**Stepwise mutation of a two-helix minibinder against 8-oxo-dGTP diphosphatase**

The target was 8-oxo-dGTP diphosphatase from Listeriaceae.

Target sequence: MQKDIHVVGAIIQKNNKILCVQRAYSAVNGADWEFPGGKIEPGETPEQALIREVQEEIGCVITVNQAFDHTVYAYEFANVHLTCFLCDLITGEPILHVHQAMKWLNTNELSDLKWSPANLPAVEKLQKKDV

Starting binder sequence: MSERERRRLRRAVRRARRRFFDIFMRLIVLFSEIAGSLSGEQRERAREMLEEFYDAFEEAFDEAERALQ

Folding the sequences together gives this model.
């Protein structure tokens, strides 16, 4: 039986750009990019987890709008259930507390980044929506 | 312990928890990439180790966060 891990990701939009953040660790070919977010902890709704994670990771306050994409990515040793939500930035300029880099990108620029596999379906969906 | 110290420790525990989860996911990715080179027995042992690791640390962090509420 495989472990199921439930995570959330924030698609934060500002001035028609999307905030992308880069993991602080390096893989052989560089660290993957992702949407800010993390694990849903016991007792949290997905929205509560996302608000907490964004505040902790980048010091911003967001509104969490609708769920945009739900992807299950099956690794050999765990299933990652990622729910990405469309979000708006209320206050704060992003400060990287845990990530090594950030970029504000137009949707047509998203494919320039090496994304964590669980995020790819949401990225592709964003690119189709904007075409 | 003062309330200010409690809040500071809570933040430190949450940062550590996040880092630990990040490292755990990196282990999942690594072991999944090499799974084809493992025997069925080796894969099962890896699964058990990864699950025990995750469960043990999640329990420890839950306990620490409760103690600092």
């Amino acid at each position: 039986m495989q472990k199921d891990i439930h995570v959330v990701g924030a698609i934060i939009q500002k001035n028609n750009k999307i905030l992308c953040v880069q993991r602080a660790y390096s893989a052989v070919n560089g660290a993957d990019w992702e949407f800010p977010g993390g694990k849903i902890e016991p007792g949290e709704t997905p929205e509560q987890a996302l608000i907490r994670e964004v505040q902790e990771e980048i010091g911003c306050v967001i509104t969490v709008n609708q769920a945009f994409d739900h992807t299950v990515y099956a690794y050999e040793f765990a299933n990652v259930h990622l729910t990405c939500f469309l979000c708006d930035l209320i206050t704060g300029e992003p400060i990287l507390h845990v990530h090594q880099a950030m970029k504000w990108l137009n949707t047509n620029e998203l494919s320039d980044l090496k994304w964590s596999p669980a995020n790819l379906p949401a990225v592709e969906k964003l690119q189709k929506k904007d075409v | 312990m003062s309330e200010r110290e409690r809040r500071r420790l809570r933040r430190a525990v949450r940062r550590a928890r996040r880092r630990f989860f990040d490292i755990f996911m990196r282990l999942i990715v690594l072991f999944s990439e090499i799974a084809g080179s493992l025997s069925g027995e080796q894969r099962e042992r890896a699964r058990e180790m990864l699950e025990e690791f995750y469960d043990a640390f999640e329990e420890a962090f839950d306990e620490a966060e409760r103690a600092l509420q």

All structures, contacts and binding outcomes below were computed from modelled interfaces; none was measured.

1. Step 1 introduced F24M+R26I into the binder, giving an affinity predicted to be conserved relative to the working design, here the starting sequence. Both residues sit on helix 1. F24 had rested against target I5; M24 lost that contact and only grazed target F77. R26 had lain against target Y25, and I26 still did, so this contact did not depend on the arginine's charge. Binder E51 gained a salt bridge with target K3, while binder R43 lost its contact with F77. These small gains and losses may have roughly cancelled. The working design was unchanged.

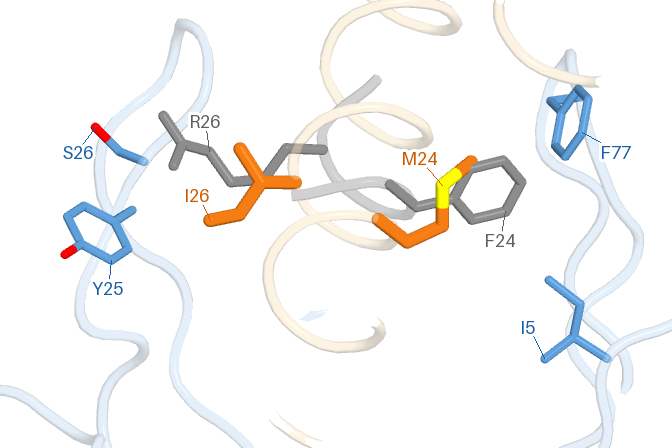
Close-up of F24M and R26I, with the old side chains in gray, the new ones in orange and target residues I5, Y25, S26 and F77 in blue. Throughout, dashed lines are the polar contacts of just the one model drawn; the text goes by what most predictions agree on, which may be fewer bonds.

2. Step 2, F31V+R43V: binding was predicted to deteriorate sharply versus the working design. F31 on helix 1 and R43 on helix 2 both lay against target F77. Both valines still reached F77, and V43 also touched target E76, so the list of contacts does not account for the size of the loss. One possible reason is that valine, smaller than either original side chain, covered less of the F77 ring. The starting sequence was kept.

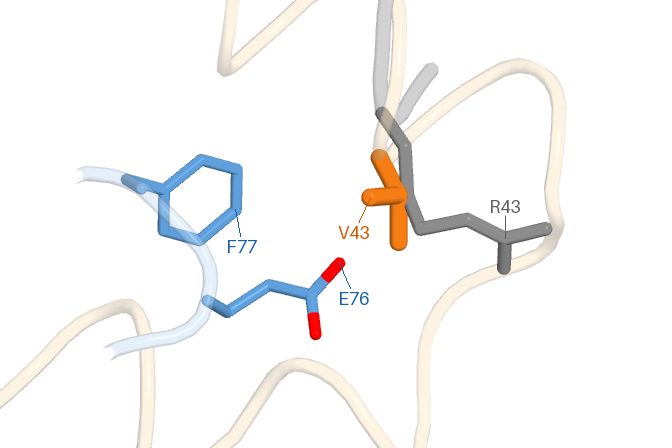
Close-up of R43V beside target residues E76 and F77.

3. Step 3, S32E+R47T, was predicted to be detrimental to binding the target, relative to the working design. Binder S32, on helix 1, had touched target Y75 and E76 and hydrogen-bonded to the backbone of E76. E32 kept the hydrogen bond but brought a second negative charge close to E76. On helix 2, R47 had formed a salt bridge with E76, hydrogen-bonded to its backbone and covered F77; T47 kept only the F77 contact. Binder R43 picked up a salt bridge with E76, which evidently did not compensate. The likely problem was charge: the binder became more negative beside an acidic residue. The mutations were not carried forward.

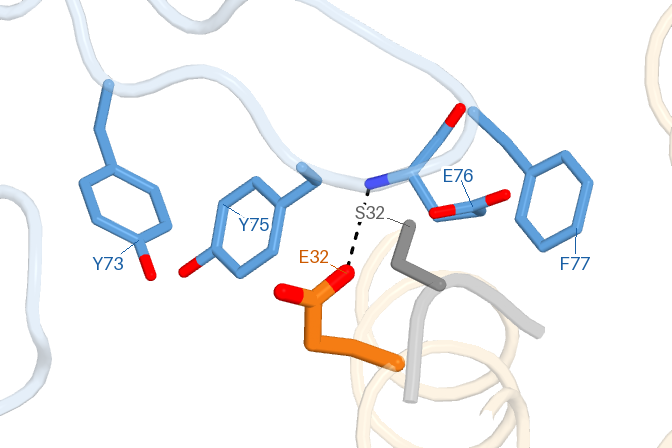
Close-up of S32E with target residues Y73, Y75, E76 and F77.

4. Step 4 introduced F21Y+I28F+E51L+Y54D into the binder, giving an affinity predicted to be severely compromised. F21, on helix 1, had covered target I5, V7 and K39; Y21 touched only K39. F28 kept the contacts of I28 with target Y75, F77 and A78 and added V80. On helix 2, L51 stayed against target K3, while D54 exchanged the tyrosine's contacts with K3 and K39 for salt bridges to both lysines. Binder R14 also gained a salt bridge with target E41. The added salt bridges seem not to have repaid the lost nonpolar cover over I5 and V7, though four changes together cannot be separated. The working design stood.

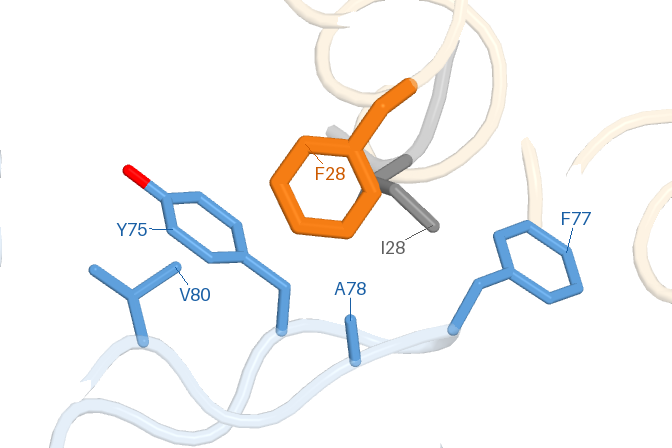
Close-up of I28F with target residues Y75, F77, A78 and V80.

5. Step 5, R18P+A35H: binding was predicted to deteriorate versus the working design. R18, on helix 1, had formed salt bridges with target E53, E56 and E57 and lain against E57 and V98. P18 came only marginally near R52, E53 and E56. H35 kept the contacts of A35 with target E76 and F77, while binder R43 lost its contact with F77. Proline carries no charge, so the loss of attraction to the three glutamates is the likeliest reason. The starting sequence was retained.

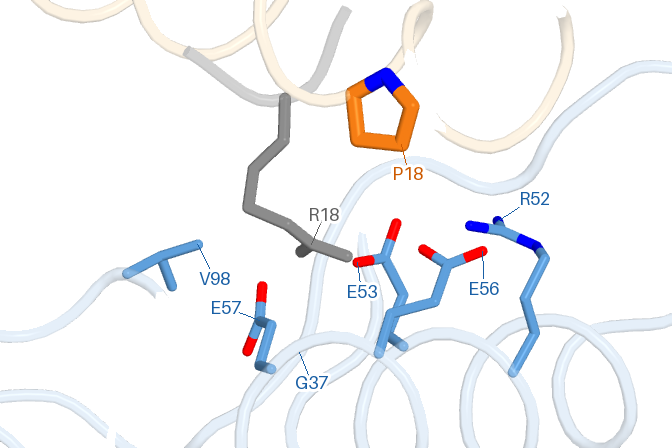
Close-up of R18P with target residues G37, R52, E53, E56, E57 and V98.

6. Step 6, R18E+F31Y, was predicted to be strongly detrimental to binding the target, relative to the working design. E18 placed a negative charge among target E53, E56 and E57, where R18 had made salt bridges. Y31 stayed on target F77 and added E76. Binder M25 gained contacts with target Y75 and V80, but binder S32 lost its contacts with Y75 and E76. Repulsion between E18 and the three glutamates is a plausible main cause, although the share due to F31Y is unknown. Neither mutation was kept.

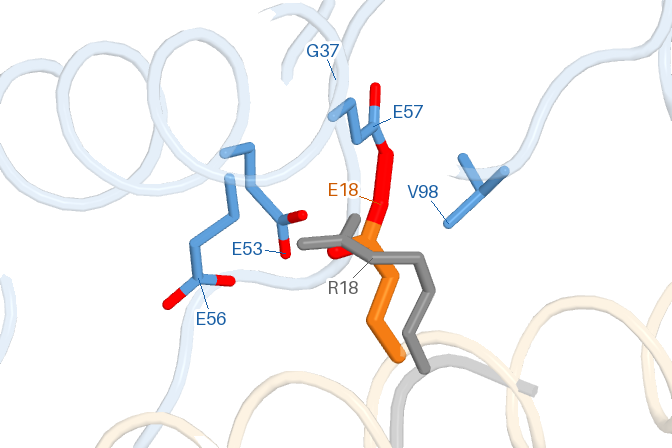
Close-up of R18E with target residues G37, E53, E56, E57 and V98.

7. Step 7 introduced F21H+Y54V into the binder, giving an affinity predicted to be compromised relative to the working design. H21 kept target K39 but lost I5 and V7, as Y21 had in step 4. On helix 2, V54 kept target K3 but lost K39. Both positions exchanged an aromatic side chain for one that covered less of this patch, and the more polar histidine probably suits I5 and V7 poorly. The working design remained the starting sequence.

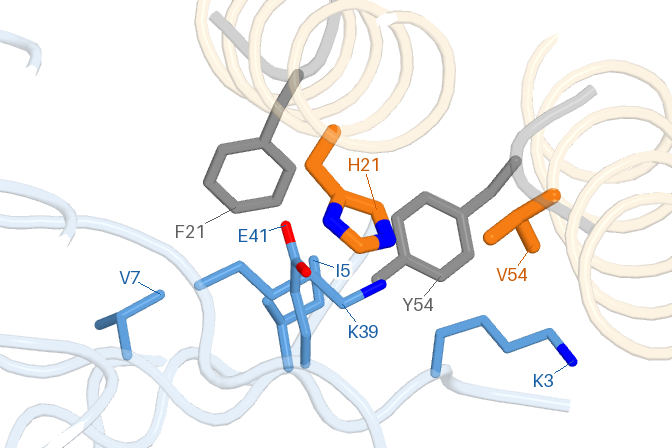
Close-up of F21H and Y54V with target residues K3, I5, V7, K39 and E41.

8. Step 8, F24Y+Y54F: binding was predicted to improve over the working design. Y24 stayed against target I5, and F54 stayed against target K3 and K39, so the mutated positions showed no new contacts. Elsewhere, binder R14 gained a salt bridge with target E41, and binder R47 gained a hydrogen bond to target Q2. Those polar contacts may have contributed, but the contacts do not show which mutation mattered. Both were carried forward, making Y24 and F54 part of the working design.

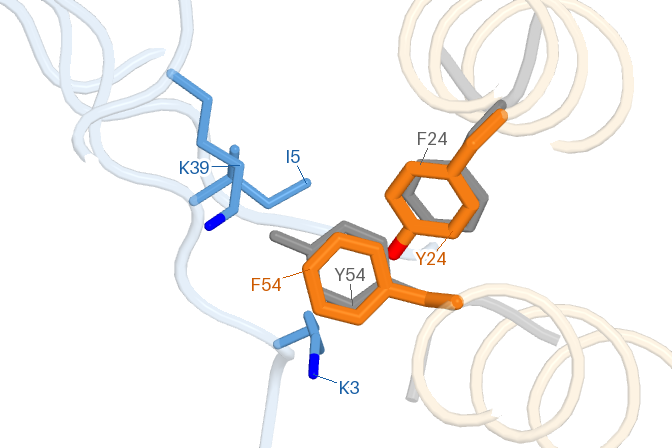
Close-up of F24Y and Y54F with target residues K3, I5 and K39.

9. Step 9, D55E+E58T, was predicted to be neutral for binding the target, relative to the new working design. On helix 2, D55 had formed a salt bridge with target K3, and E58 one with target K39. Neither E55 nor T58 held a lasting contact with the target. Binder E65 meanwhile moved out of range of target E41, relieving a pairing of like charges. The two salt bridges may therefore contribute little, perhaps because they are exposed to water. The mutations were not kept.

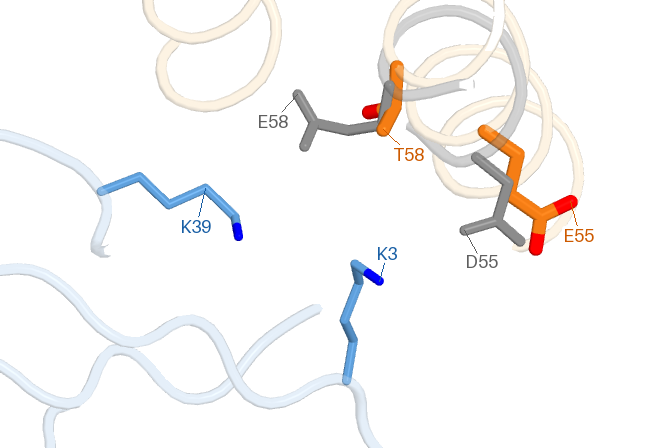
Close-up of D55E and E58T with target residues K3 and K39.

10. Step 10 introduced I28Y+R43W+A46F+R47M into the binder, giving an affinity predicted to be severely compromised. In the working design all four side chains touched target F77. I28 also met Y75 and A78, and R47 also bonded to Q2 and E76. The mutant could not be placed reliably on the target, so its new contacts cannot be interpreted. Three large aromatic side chains introduced together may have crowded the surface around F77, but no single change can be blamed. The working design was unchanged.

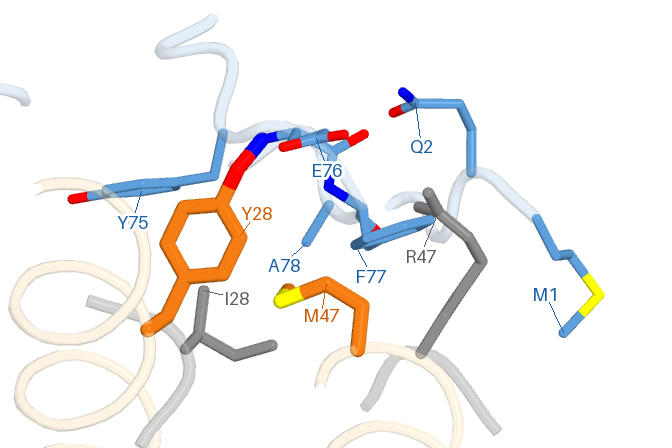
Close-up of I28Y and R47M with target residues M1, Q2, Y75, E76, F77 and A78.

11. Step 11, V29D+A35D+A46V+F54W: binding was predicted to deteriorate sharply versus the working design. On helix 1, D29 had only a marginal contact with target Y75, and D35 set a negative charge against target E76. On helix 2, V46 stayed on target F77, and W54 kept K3 and K39 while adding I5. Binder R14 lost its salt bridges with target E41 and E56, though binder R17 gained one with E41. Like charges at D35 and E76 offer one likely reason; the wider reach of W54 did not rescue the combination. Nothing was carried forward.

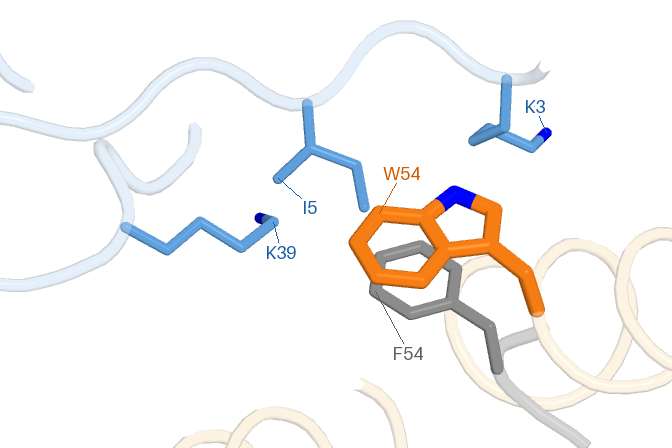
Close-up of F54W with target residues K3, I5 and K39.

12. Step 12, R14N+S32L+F54Y+D55E, was predicted to be strongly detrimental to binding the target, relative to the working design. R14 had formed salt bridges with target E41 and E56, S32 had hydrogen-bonded to the backbone of target E76 and F77, F54 had covered K3 and K39, and D55 had paired with K3. The model gave no dependable placement for the mutant, so what replaced these contacts is unknown. Asparagine lacks arginine's charge and leucine cannot hydrogen-bond through its side chain, so losses at positions 14 and 32 are plausible causes. The working design stood.

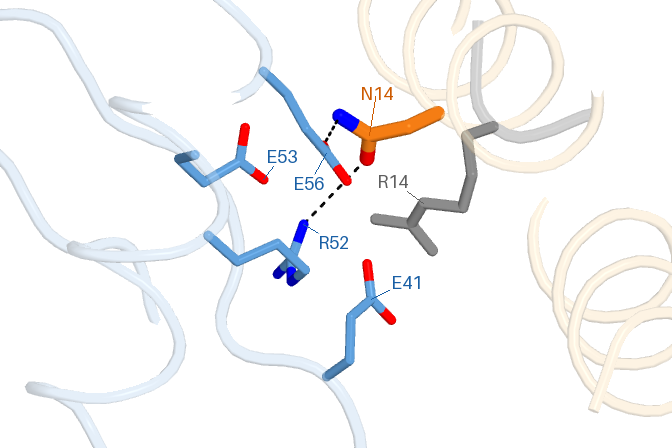
Close-up of R14N with target residues E41, R52, E53 and E56.

13. Step 13 introduced R18Q+D22I+R43L+L50F into the binder, giving an affinity predicted to be compromised relative to the working design. Q18 hydrogen-bonded to target E53 and E56 but could not form the salt bridges of R18. I22 gained a contact with target V98, L43 touched E76 and F77, and F50 stayed on F77. Binder R14 lost its salt bridges with target E41 and E56, while binder R17 gained one with E41. The net loss of charge pairing with the target's glutamates probably outweighed the added nonpolar contact. The mutations were dropped.

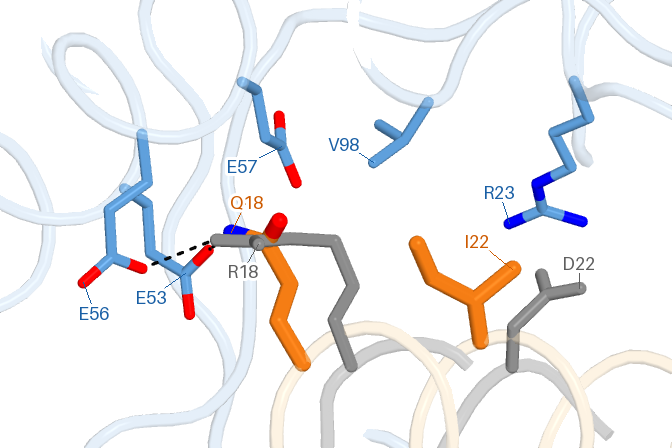
Close-up of R18Q and D22I with target residues R23, E53, E56, E57 and V98.

14. Step 14, R17A+S32R: binding was predicted to deteriorate sharply versus the working design. R17, on helix 1, had approached target E41 only loosely, and A17 had no lasting contact. R32 kept target Y75 but lost the hydrogen bonds of S32 to the backbone of E76 and F77, and formed no salt bridge with E76. Binder R43 did gain one there, while binder R14 lost its salt bridge with E41. The missing hydrogen bonds may explain part of the loss, but the two mutations were not tested apart. The working design was retained.

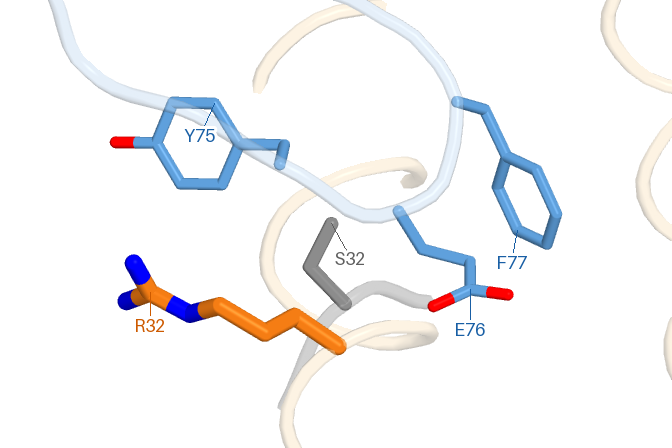
Close-up of S32R with target residues Y75, E76 and F77.

15. Step 15, R14P+R18D+F21Y+R43E, was predicted to be strongly detrimental to binding the target, relative to the working design. P14 lost both salt bridges of R14. D18 paired with target R52 but sat near the like charges of E41, E53 and E56. Y21 again kept only target K39, and E43 touched F77 while facing the like charge of E76. Replacing three arginines with one neutral and two acidic residues probably turned attraction into repulsion along this acidic surface. None of the four was kept.

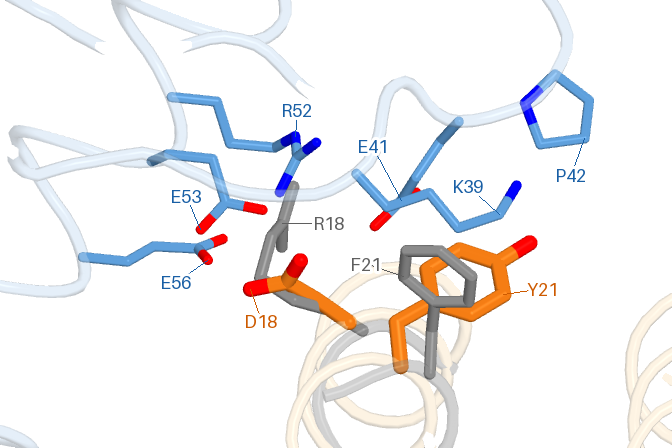
Close-up of R18D and F21Y, the old binder laid onto the new pose, with target residues K39, E41, P42, R52, E53 and E56.

16. Step 16 introduced I28V+V29R+F31M+A46V into the binder, giving an affinity predicted to be improved over the working design. V28 kept target Y75, F77 and A78, and both M31 and V46 kept F77. R29 stayed against target Y75, added P117 and formed a salt bridge with D32, despite the nearby like charge of K114. Binder R17 also gained a salt bridge with target E41. The new charge pairing at R29 is the clearest local gain and a plausible contributor, but the four mutations were not separated. All were carried forward.

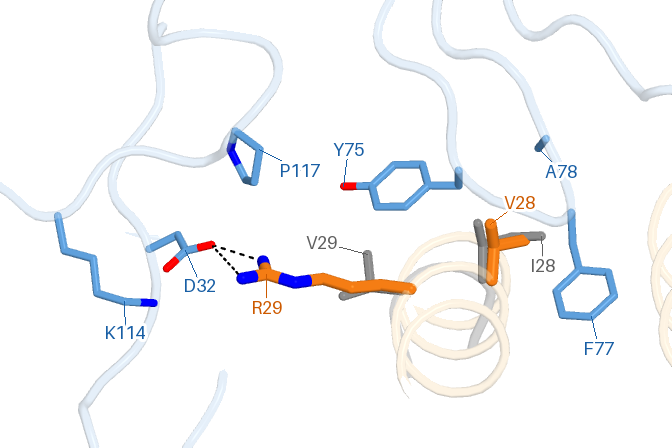
Close-up of I28V and V29R with target residues D32, Y75, F77, A78, K114 and P117.

The last working design was the best predicted overall. It differed from the start by F24Y, I28V, V29R, F31M, A46V and Y54F.

Final binder sequence: MSERERRRLRRAVRRARRRFFDIYMRLVRLMSEIAGSLSGEQRERVREMLEEFFDAFEEAFDEAERALQ

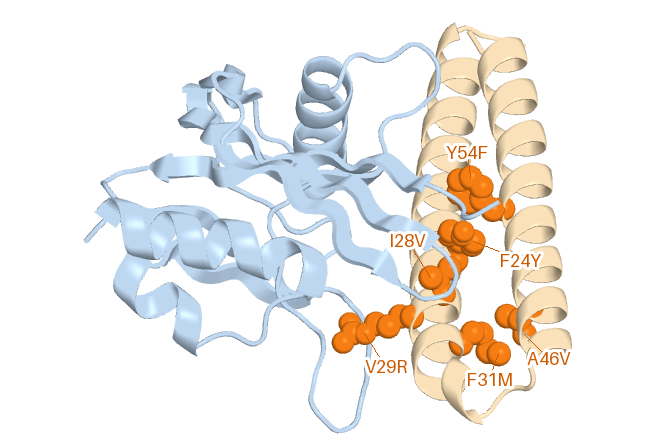
The whole final complex, with the target in pale blue, the binder in pale orange and the side chains that differ from the start as orange spheres.

**What the target favors in a binder**

No step tested a mutation alone, so these lessons describe what the predictions favor, not proven single effects. Along helix 1, the target's acidic surface (E41, E53, E56 and E57) favors arginine at binder positions 14, 17 and 18. The evidence is strongest at 18, where proline, glutamate, glutamine and aspartate all appeared in weaker predicted designs. Acidic residues there are best avoided. At position 29, arginine can pair with target D32, whereas aspartate appeared in a losing combination.

Target I5, V7 and K39 favor phenylalanine at position 21; tyrosine and histidine each kept only K39. Position 54 favors phenylalanine over K3 and K39, and tyrosine served in the starting design. Position 24 seems more tolerant.

Around target F77, the predictions favor valine or isoleucine at 28, methionine or phenylalanine at 31, alanine or valine at 46 and leucine at 50. Bulky aromatics at 28 and 46 appeared only in losing combinations. Beside E76, they favor serine at 32, small alanine at 35, and arginine at 43 and 47; added acid is best avoided here. The salt bridges from D55 and E58 to K3 and K39 look dispensable, since losing both left predicted binding about the same.